# Designing a nanobody against a DUF1566 protein

The target is the DUF1566 domain-containing protein from Parabacteroides distasonis.

Target sequence: MGGGKIDYDKYPNGVYILHVNGKLYTRAEWNAAWNDSAVGVALKTDNCRFVIAPEGLDEDNLPWSKYGAYEEVPGVTTTTEETIAIDDYKGEANTAAIVSHYGAGTDYAVGWCANYTFKNGAKGYLGACGEWLEAFNNKAEIDACMNLITGGIAIKAPYYYSSTQYDFYSAWGLTWSRKDVYANSKSIGFYVRPFAPLE

Starting nanobody, numbered sequentially along the chain: QVQLQESGGGLVQAGGSLRLSCAASGSDLSQNPMGWYRQAPGKQREFVAISLGDRIKLAGSVKGRFTISRDNAKNTVYLQMNSLEPEDTAVYYCNVEEYFREYWGQGTQVTVSA

Here is the predicted structure of the unmutated complex.
């Protein structure tokens, strides 16, 4: 069995910076000398845990679907009800289903996330609506951590897609500047920020 | 570049009907989402209807009263509005989505008097 395995179940819920060594550090514990060694900003809650990329696609944007492909993608959490969407934590599984459906490629939001590689070698996914909402509920500390690390780019308004599907035309997303969860057209370009599993 | 021209707005009494048209120029948009949004004074622009291929979607507030149809040969989308209510009063905007961008018409005023 491998030595040095980190058990993330032992960490309290909260916001952390993930070091390339696999350890989680709170903002108070973080050493400025480690700013180049940050993988991203991690969140652990009762419902989910993940790391948010220190960067994304925020000067150029991408649609949720491949151009001209306006269908309901199978195997993805799909709902027209906000109360169900905000309880979706299956971003990694949703991403896998969407990539299986459309194929690999960086010309659409989910594919771009799946192609993104974190400093620790993890592949990205597009966070589900519930994961994004959990992140927003911790916005102040996530923003503070993002501002410390080398290459960290603020998560910005106006809108980020989630991997949670609304119907054949729309997908769920969230504005970071305020708690505003709603669905938009899959064919319009929006900002993209990858997540990765925390183990 | 796509250009959109709405027509058919006006003043109507509650319970009445209007038909809006939106003609698009530029390219073949038969496979692109085309539809309608509306904005009442002091409110955010809201979705009304979309036509996409052979599928349509209507906002819940207009189901049963509004229908959307499309004439691809004329690059034109239509909004049939029946059983109009004063709360339907708004500027109605035509919308098309092409290559990740939205294009909007200038709007047509619909006013429903009590």
């Amino acid at each position: 069995m491998g030595g040095g395995k980190i058990d993330y179940d032992k960490y309290p819920n909260g916001v952390y910076i993930l070091h390339v060594n696999g350890k989680l550090y709170t903002r108070a514990e973080w050493n400025a000398a480690w700013n180049d060694s940050a993988v991203g900003v991690a969140l652990k809650t009762d419902n989910c845990r993940f790391v948010i990329a220190p960067e994304g696609l925020d000067e150029d944007n991408l649609p949720w679907s491949k151009y001209g492909a306006y269908e309901e993608v199978p195997g993805v959490t799909t709902t027209t009800e906000e109360t169900i969407a905000i309880d979706d934590y299956k971003g990694e599984a949703n991403t896998a289903a969407i990539v299986s459906h459309y194929g690999a490629g960086t010309d659409y939001a989910v594919g771009w996330c799946a192609n993104y590689t974190f400093k620790n070698g993890a592949k990205g996914y597009l966070g589900a609506c519930g994961e994004w909402l959990e992140a927003f509920n911790n916005k102040a500390e996530i923003d503070a951590c993002m501002n410390l690390i080398t290459g960290g780019i603020a998560i910005k308004a106006p809108y980020y897609y989630s991997s949670t599907q609304y119907d054949f035309y729309s997908a769920w997303g969230l504005t970071w500047s305020r708690k505003d969860v709603y669905a938009n057209s899959k064919s319009i370009g929006f900002y993209v920020r990858p997540f990765a599993p925390l183990e | 570049q796509v250009q959109l021209q709405e027509s058919g707005g006006g003043l109507v009494q509650a319970g009445g009907s209007l038909r809006l048209s939106c003609a698009a120029s530029g390219s073949d948009l038969s496979q692109n989402p085309m539809g309608w949004y509306r904005q009442a004074p002091g409110k955010q622009r809201e979705f009304v209807a979309i036509s996409l291929g052979d599928r349509i979607k209507l906002a819940g507030s207009v189901k049963g009263r509004f229908t959307i149809s499309r004439d691809n040969a004329k690059n034109t989308v239509y909004l049939q509005m029946n059983s109009l209510e004063p709360e339907d009063t708004a500027v109605y905007y035509c919308n098309v989505e092409e290559y990740f961008r939205e294009y909007w018409g200038q709007g047509t005023q619909v006013t429903v008097s009590a």

All structures and binding outcomes described here are computed, not measured.

## Proline 33 to arginine

The starting nanobody serves as the first parent. Its Pro33, in CDR1, rests against target Tyr70 and Tyr169. Substituting arginine is computed to be strongly unfavorable.

No reliable binding mode emerges, and proline stays. A long, charged side chain probably fits poorly where a compact ring meets two aromatic residues.

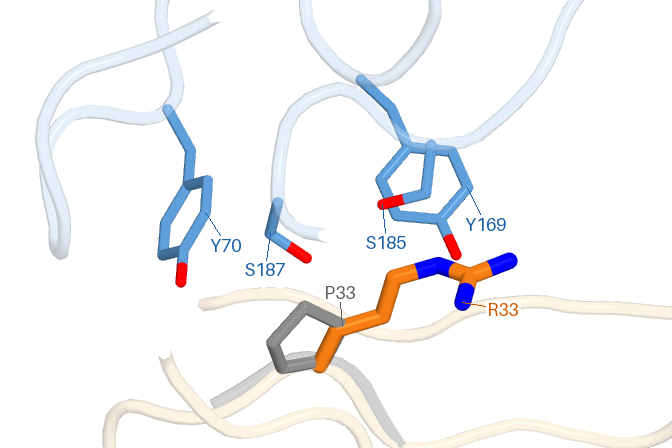
Proline 33 to arginine, overlaid on the parent's pose near target Tyr70 and Tyr169, with the old side chain gray, the new one orange and target residues blue. Here and below, any dashes link polar atoms that lie close in one sampled model; a bond that most other predictions lack is treated as absent in the text.

## Isoleucine 56 to threonine

Binder Ile56, in CDR2, only grazes target Phe168. With threonine here, the design is expected to be a much weaker binder than the parent.

Its placement on the target is uncertain, and the substitution is dropped. So slight a contact does not explain so large a loss.

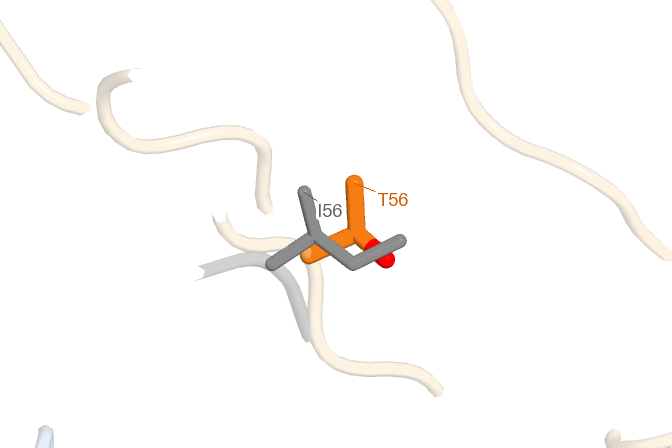
Isoleucine 56 to threonine, with no target residue near enough to be drawn.

## Leucine 52 to proline

Leu52 in the binder's CDR2 lies against target Tyr70 and Phe168. Proline is predicted to destabilize the complex severely.

The model gives no dependable contacts, and the parent stands. Proline shortens the hydrophobic reach and restricts the backbone, either of which could disturb the fit.

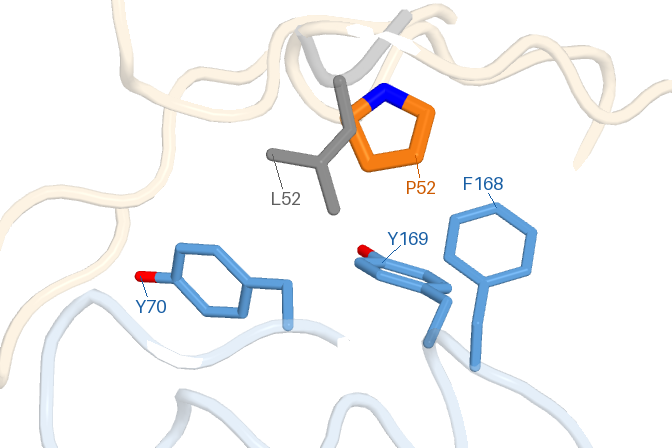
Leucine 52 to proline, overlaid on the parent's pose beside target Tyr70, Phe168 and Tyr169.

## Leucine 52 to isoleucine, glutamate 98 to arginine and phenylalanine 100 to tyrosine

Binder Leu52 touches target Tyr70 and Phe168. In CDR3, Glu98 brushes target Tyr67, while Phe100 lies against target Pro63 and Tyr67 and forms a backbone-to-backbone hydrogen bond with Gly189. Together, the substitutions are expected to enhance affinity, and this design becomes the parent.

Ile52 now contacts target Tyr70 and Tyr169, Arg98 remains peripheral, and Tyr100 keeps the contacts of phenylalanine. Isoleucine's branching may suit the aromatic surface, but the gain cannot be assigned to any one substitution.

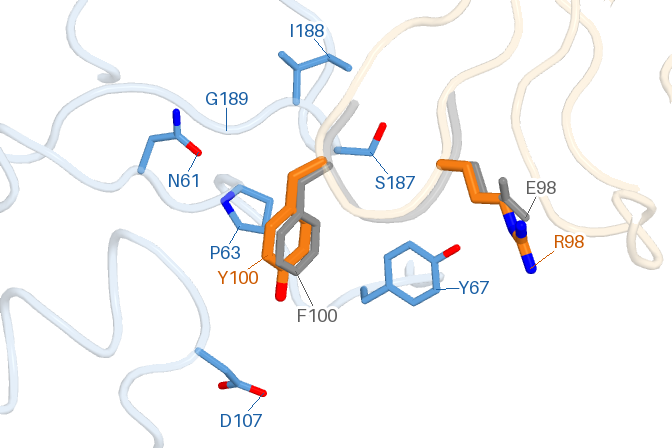
Phenylalanine 100 to tyrosine and glutamate 98 to arginine, with target Pro63, Tyr67 and Gly189.

## Arginine 55 to histidine

In the new parent, Arg55 of CDR2 leans on target Phe168 and hydrogen-bonds to the backbone of Tyr70. Histidine is computed to be unfavorable, so arginine stays.

His55 still touches target Phe168, and binder Ile52 gains a contact with that ring, but the hydrogen bond disappears. Histidine is probably too short to reach the target backbone.

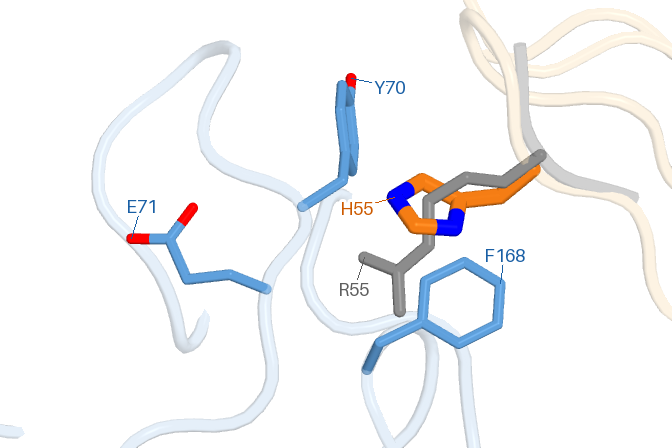
Arginine 55 to histidine, with target Tyr70, Glu71 and Phe168.

## Asparagine 32 to serine, lysine 57 to glutamine and tyrosine 99 to valine

Asn32 in CDR1 hydrogen-bonds to target Tyr67, which Tyr99 in CDR3 also touches. Lys57 in CDR2 forms a salt bridge with target Asp167. Changing all three is expected to reduce affinity sharply.

The design has no trustworthy docked position and is set aside. Losing the charge pair and shrinking two side chains around target Tyr67 may both contribute.

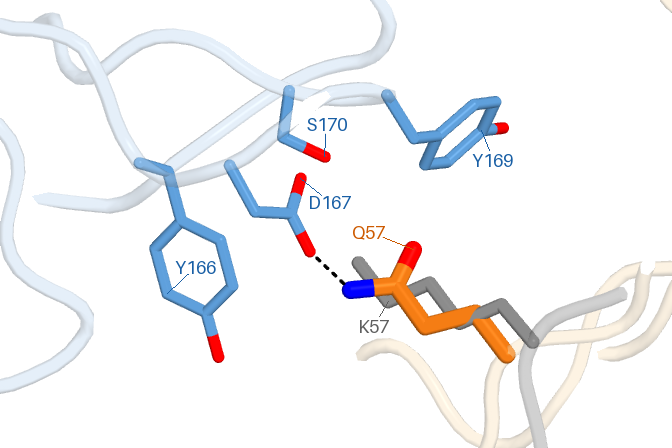
Lysine 57 to glutamine, with target Tyr166, Asp167, Tyr169 and Ser170.

## Glutamine 31 to tyrosine, tyrosine 100 to aspartate and glutamate 102 to aspartate

Gln31 in CDR1 lightly touches target Tyr70. In CDR3, Tyr100 engages target Pro63, Tyr67 and Gly189, and Glu102 lies against target Ile188. The combination is predicted to destabilize the complex greatly.

No clear interface is modelled, and the parent is retained. Removing the ring at position 100 is a plausible cause, though this design cannot separate the three effects.

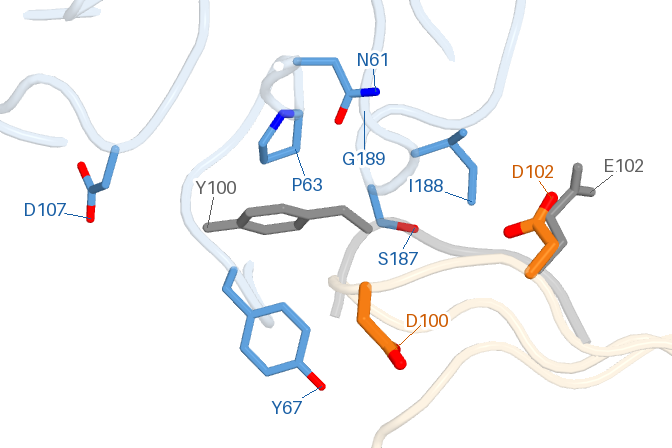
Tyrosine 100 to aspartate and glutamate 102 to aspartate, overlaid on the parent's pose near target Pro63, Tyr67 and Ile188.

## Tyrosine 100 to aspartate

Here only binder Tyr100 changes, giving up the ring that meets target Pro63 and Tyr67. The result is expected to be a far weaker binder.

Its bound arrangement is unresolved, and tyrosine stays. A short, charged group probably cannot cover this nonpolar patch. This substitution alone could account for the preceding loss, although that does not show its companions to be harmless.

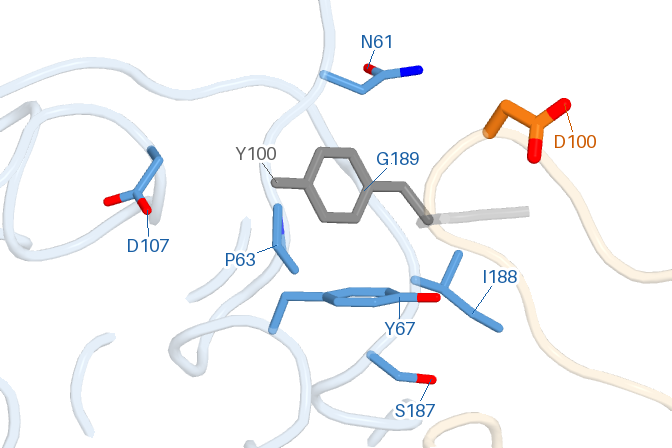
Tyrosine 100 to aspartate, with target Pro63, Tyr67, Asp107 and Gly189.

## Proline 33 to alanine, isoleucine 56 to threonine and glutamate 97 to aspartate

Binder Pro33 meets target Tyr70 and Tyr169, and binder Ile56 skims Phe168. Glu97 in CDR3 hydrogen-bonds to target Tyr169, Ser185 and Ser187 while resting against Tyr169 and Ile188. This set is computed to be highly unfavorable.

It yields no convincing complex and is discarded. Thr56 was already costly alone, so the idea that aspartate is too short for the hydrogen bonds remains untested.

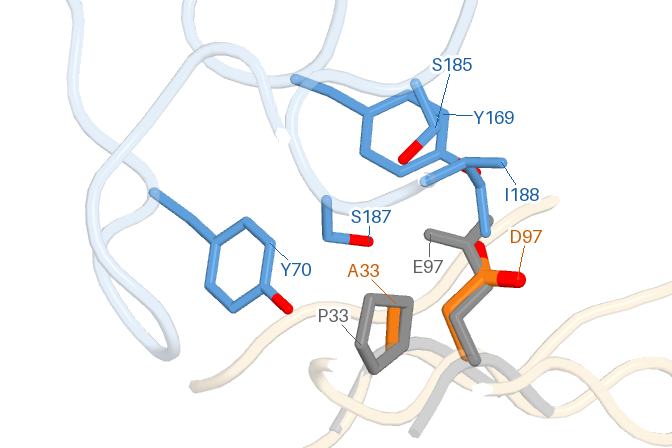
Glutamate 97 to aspartate and proline 33 to alanine, overlaid on the parent's pose near target Tyr70, Tyr169, Ser185 and Ser187.

## Arginine 55 to tyrosine, lysine 57 to leucine and tyrosine 99 to leucine

On the binder, Arg55 contacts target Phe168 and the Tyr70 backbone, Lys57 pairs with target Asp167, and Tyr99 touches target Tyr67. These substitutions are expected to reduce affinity greatly.

The design cannot be placed with certainty, so the parent remains. A likely cause is that CDR2 loses two positive side chains, along with their hydrogen bond and salt bridge.

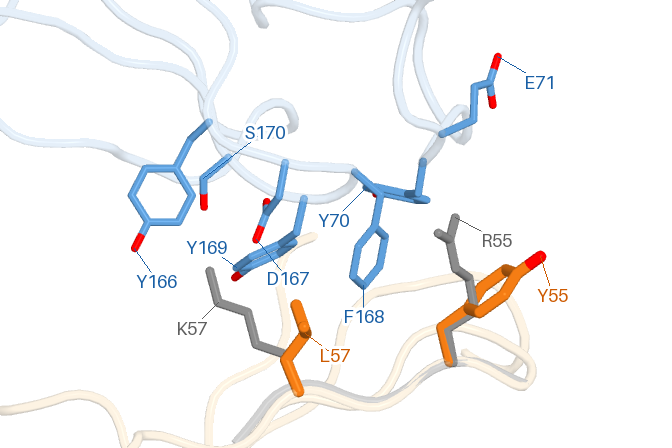
Lysine 57 to leucine and arginine 55 to tyrosine, overlaid on the parent's pose near target Tyr70, Asp167 and Phe168.

## Glutamate 97 to asparagine

Binder Glu97, the hydrogen-bond partner of target Tyr169, Ser185 and Ser187, now changes alone. Asparagine is predicted to destabilize the complex severely.

No new contacts can be assigned reliably, and glutamate is kept. A shorter, neutral amide probably lacks the reach and charge to engage this cluster of hydroxyl groups.

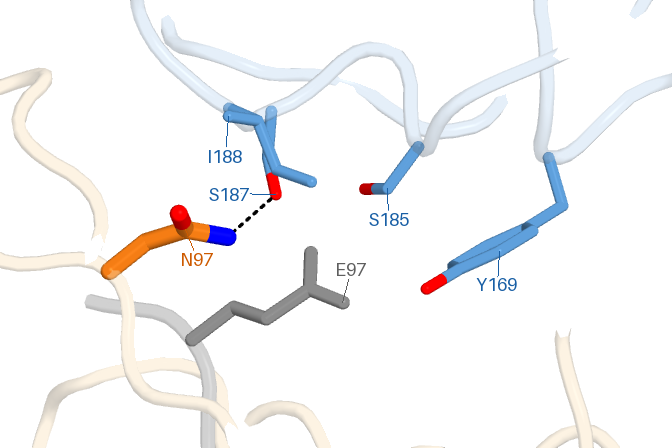
Glutamate 97 to asparagine, with target Tyr169, Ser185, Ser187 and Ile188.

## Proline 33 to tyrosine, glutamate 97 to alanine and tyrosine 99 to leucine

Binder Pro33 sits against target Tyr70 and Tyr169, Glu97 bonds to the target's hydroxyl cluster, and Tyr99 meets target Tyr67. With all three replaced, the nanobody is expected to be a much weaker binder.

Its binding geometry is uncertain, and nothing is carried forward. Alanine cannot make glutamate's side-chain hydrogen bonds, and tyrosine may crowd position 33, but neither effect is isolated here.

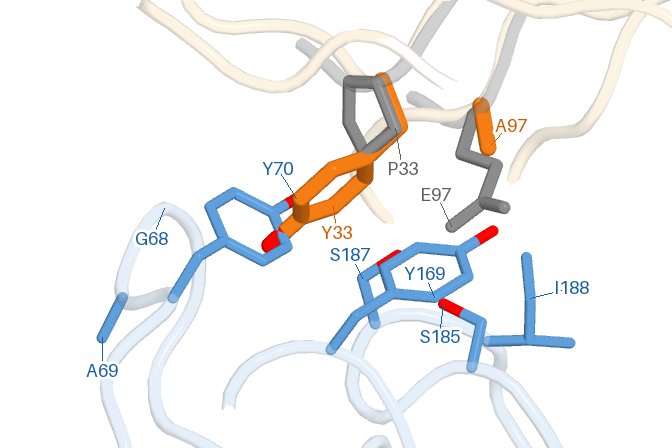
Proline 33 to tyrosine and glutamate 97 to alanine, overlaid on the parent's pose near target Tyr70, Tyr169, Ser185 and Ser187.

## Isoleucine 50 to tryptophan

Ile50 in the binder's CDR2 presses against target Tyr169. Tryptophan is computed to be very unfavorable.

No credible bound structure results, and isoleucine stays. The bulky indole probably needs more room than this site offers.

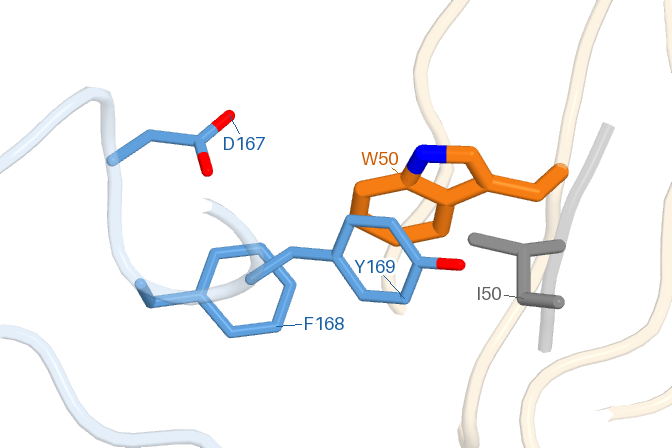
Isoleucine 50 to tryptophan, with target Asp167, Phe168 and Tyr169.

## Tyrosine 99 to leucine

Binder Tyr99, which rests on target Tyr67, is now replaced by itself. Leucine is expected to leave affinity about the same, and the parent keeps tyrosine.

The contact with target Tyr67 becomes a backbone hydrogen bond, suggesting that the ring at position 99 is dispensable. The losses in the two earlier designs containing Leu99 therefore probably arise from their other substitutions.

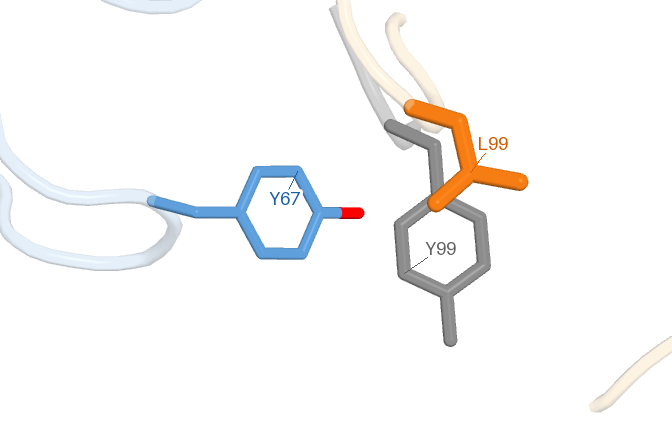
Tyrosine 99 to leucine, with target Tyr67.

## Glutamate 102 to arginine

Glu102 in the binder's CDR3 lies along target Ile188. Reversing its charge with arginine is predicted to stabilize the complex, and this design becomes the parent.

Arg102 keeps that contact and adds a hydrogen bond to target Asn184, while binder Lys57 gains packing against target Asp167. Arginine's length probably lets it cover the hydrophobic side chain and still reach a polar partner.

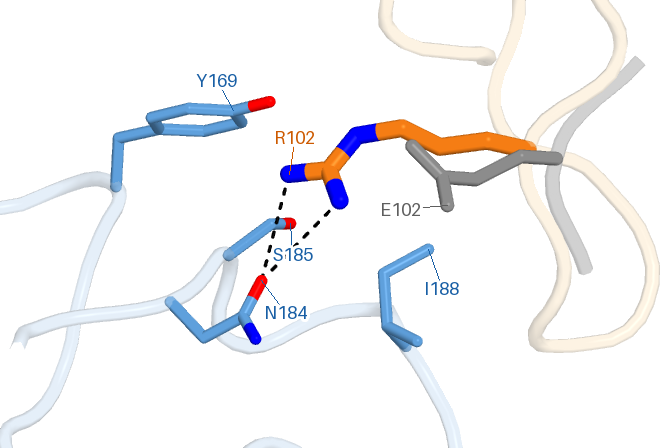
Glutamate 102 to arginine, with target Tyr169, Asn184, Ser185 and Ile188.

## Lysine 57 to arginine

In this parent, Lys57 of CDR2 touches target Asp167, Phe168 and Tyr169 and forms the salt bridge with Asp167. Arginine is expected to enhance affinity, and the substitution is kept.

Arg57 preserves these interactions, reaches target Tyr166 and hydrogen-bonds to Ser170. Its broad guanidinium group likely helps by offering more surface and more hydrogen-bond donors with the same charge.

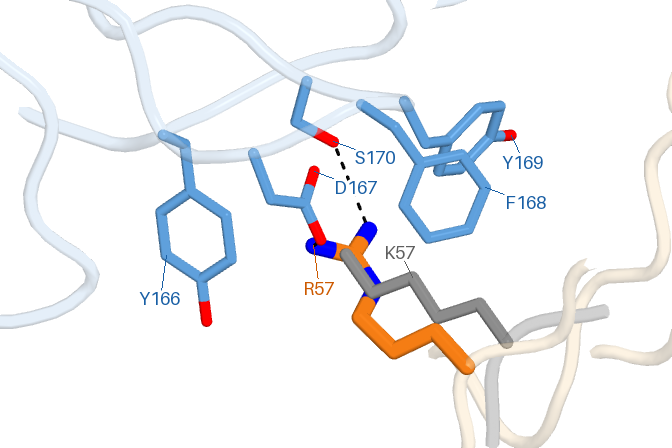
Lysine 57 to arginine, with target Tyr166, Asp167, Phe168, Tyr169 and Ser170.

## The resulting nanobody

This last design is the best overall and is expected to be a much stronger binder than the start, with a confidently modelled interface. It carries leucine 52 to isoleucine, lysine 57 to arginine, glutamate 98 to arginine, phenylalanine 100 to tyrosine and glutamate 102 to arginine.

Final sequence: QVQLQESGGGLVQAGGSLRLSCAASGSDLSQNPMGWYRQAPGKQREFVAISIGDRIRLAGSVKGRFTISRDNAKNTVYLQMNSLEPEDTAVYYCNVERYYRRYWGQGTQVTVSA

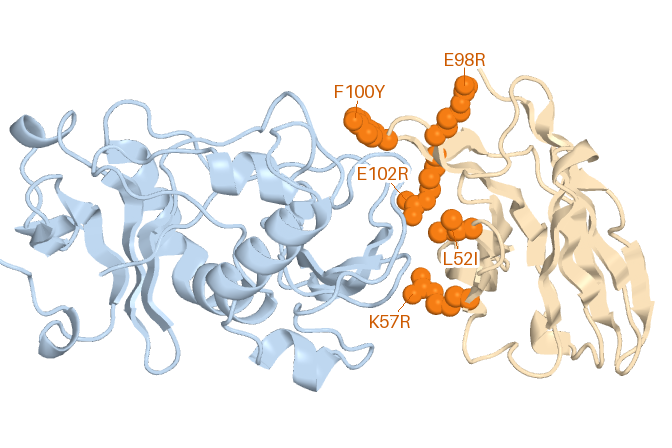
The final complex, with the target pale blue, the binder pale orange and side chains that differ from the start as orange spheres.

## What this target wants from a binder

Against the target's aromatic patch of Tyr70, Phe168 and Tyr169, the predictions favor modestly sized nonpolar residues: binder Pro33, Ile50 and Ile52. Over target Pro63 and Tyr67, they favor an aromatic ring at position 100, with the backbone bonded to Gly189. Binder Asn32 also bonds to target Tyr67, though it is never tested alone, while position 99 accepts tyrosine or leucine.

For polar contacts, the predictions favor long side chains. Binder Glu97 engages target Tyr169, Ser185 and Ser187. Arginine is preferred at position 55 for the target's Tyr70 backbone, at 57 for Asp167 and Ser170, and at 102 for Asn184 and Ile188.

The predictions argue against bulky replacements in the binder (arginine at 33, tryptophan at 50), proline at 52, aspartate at 100, and shorter polar residues (histidine at 55, asparagine at 97). They also favor keeping Ile56 over threonine, even though it makes little contact with the target.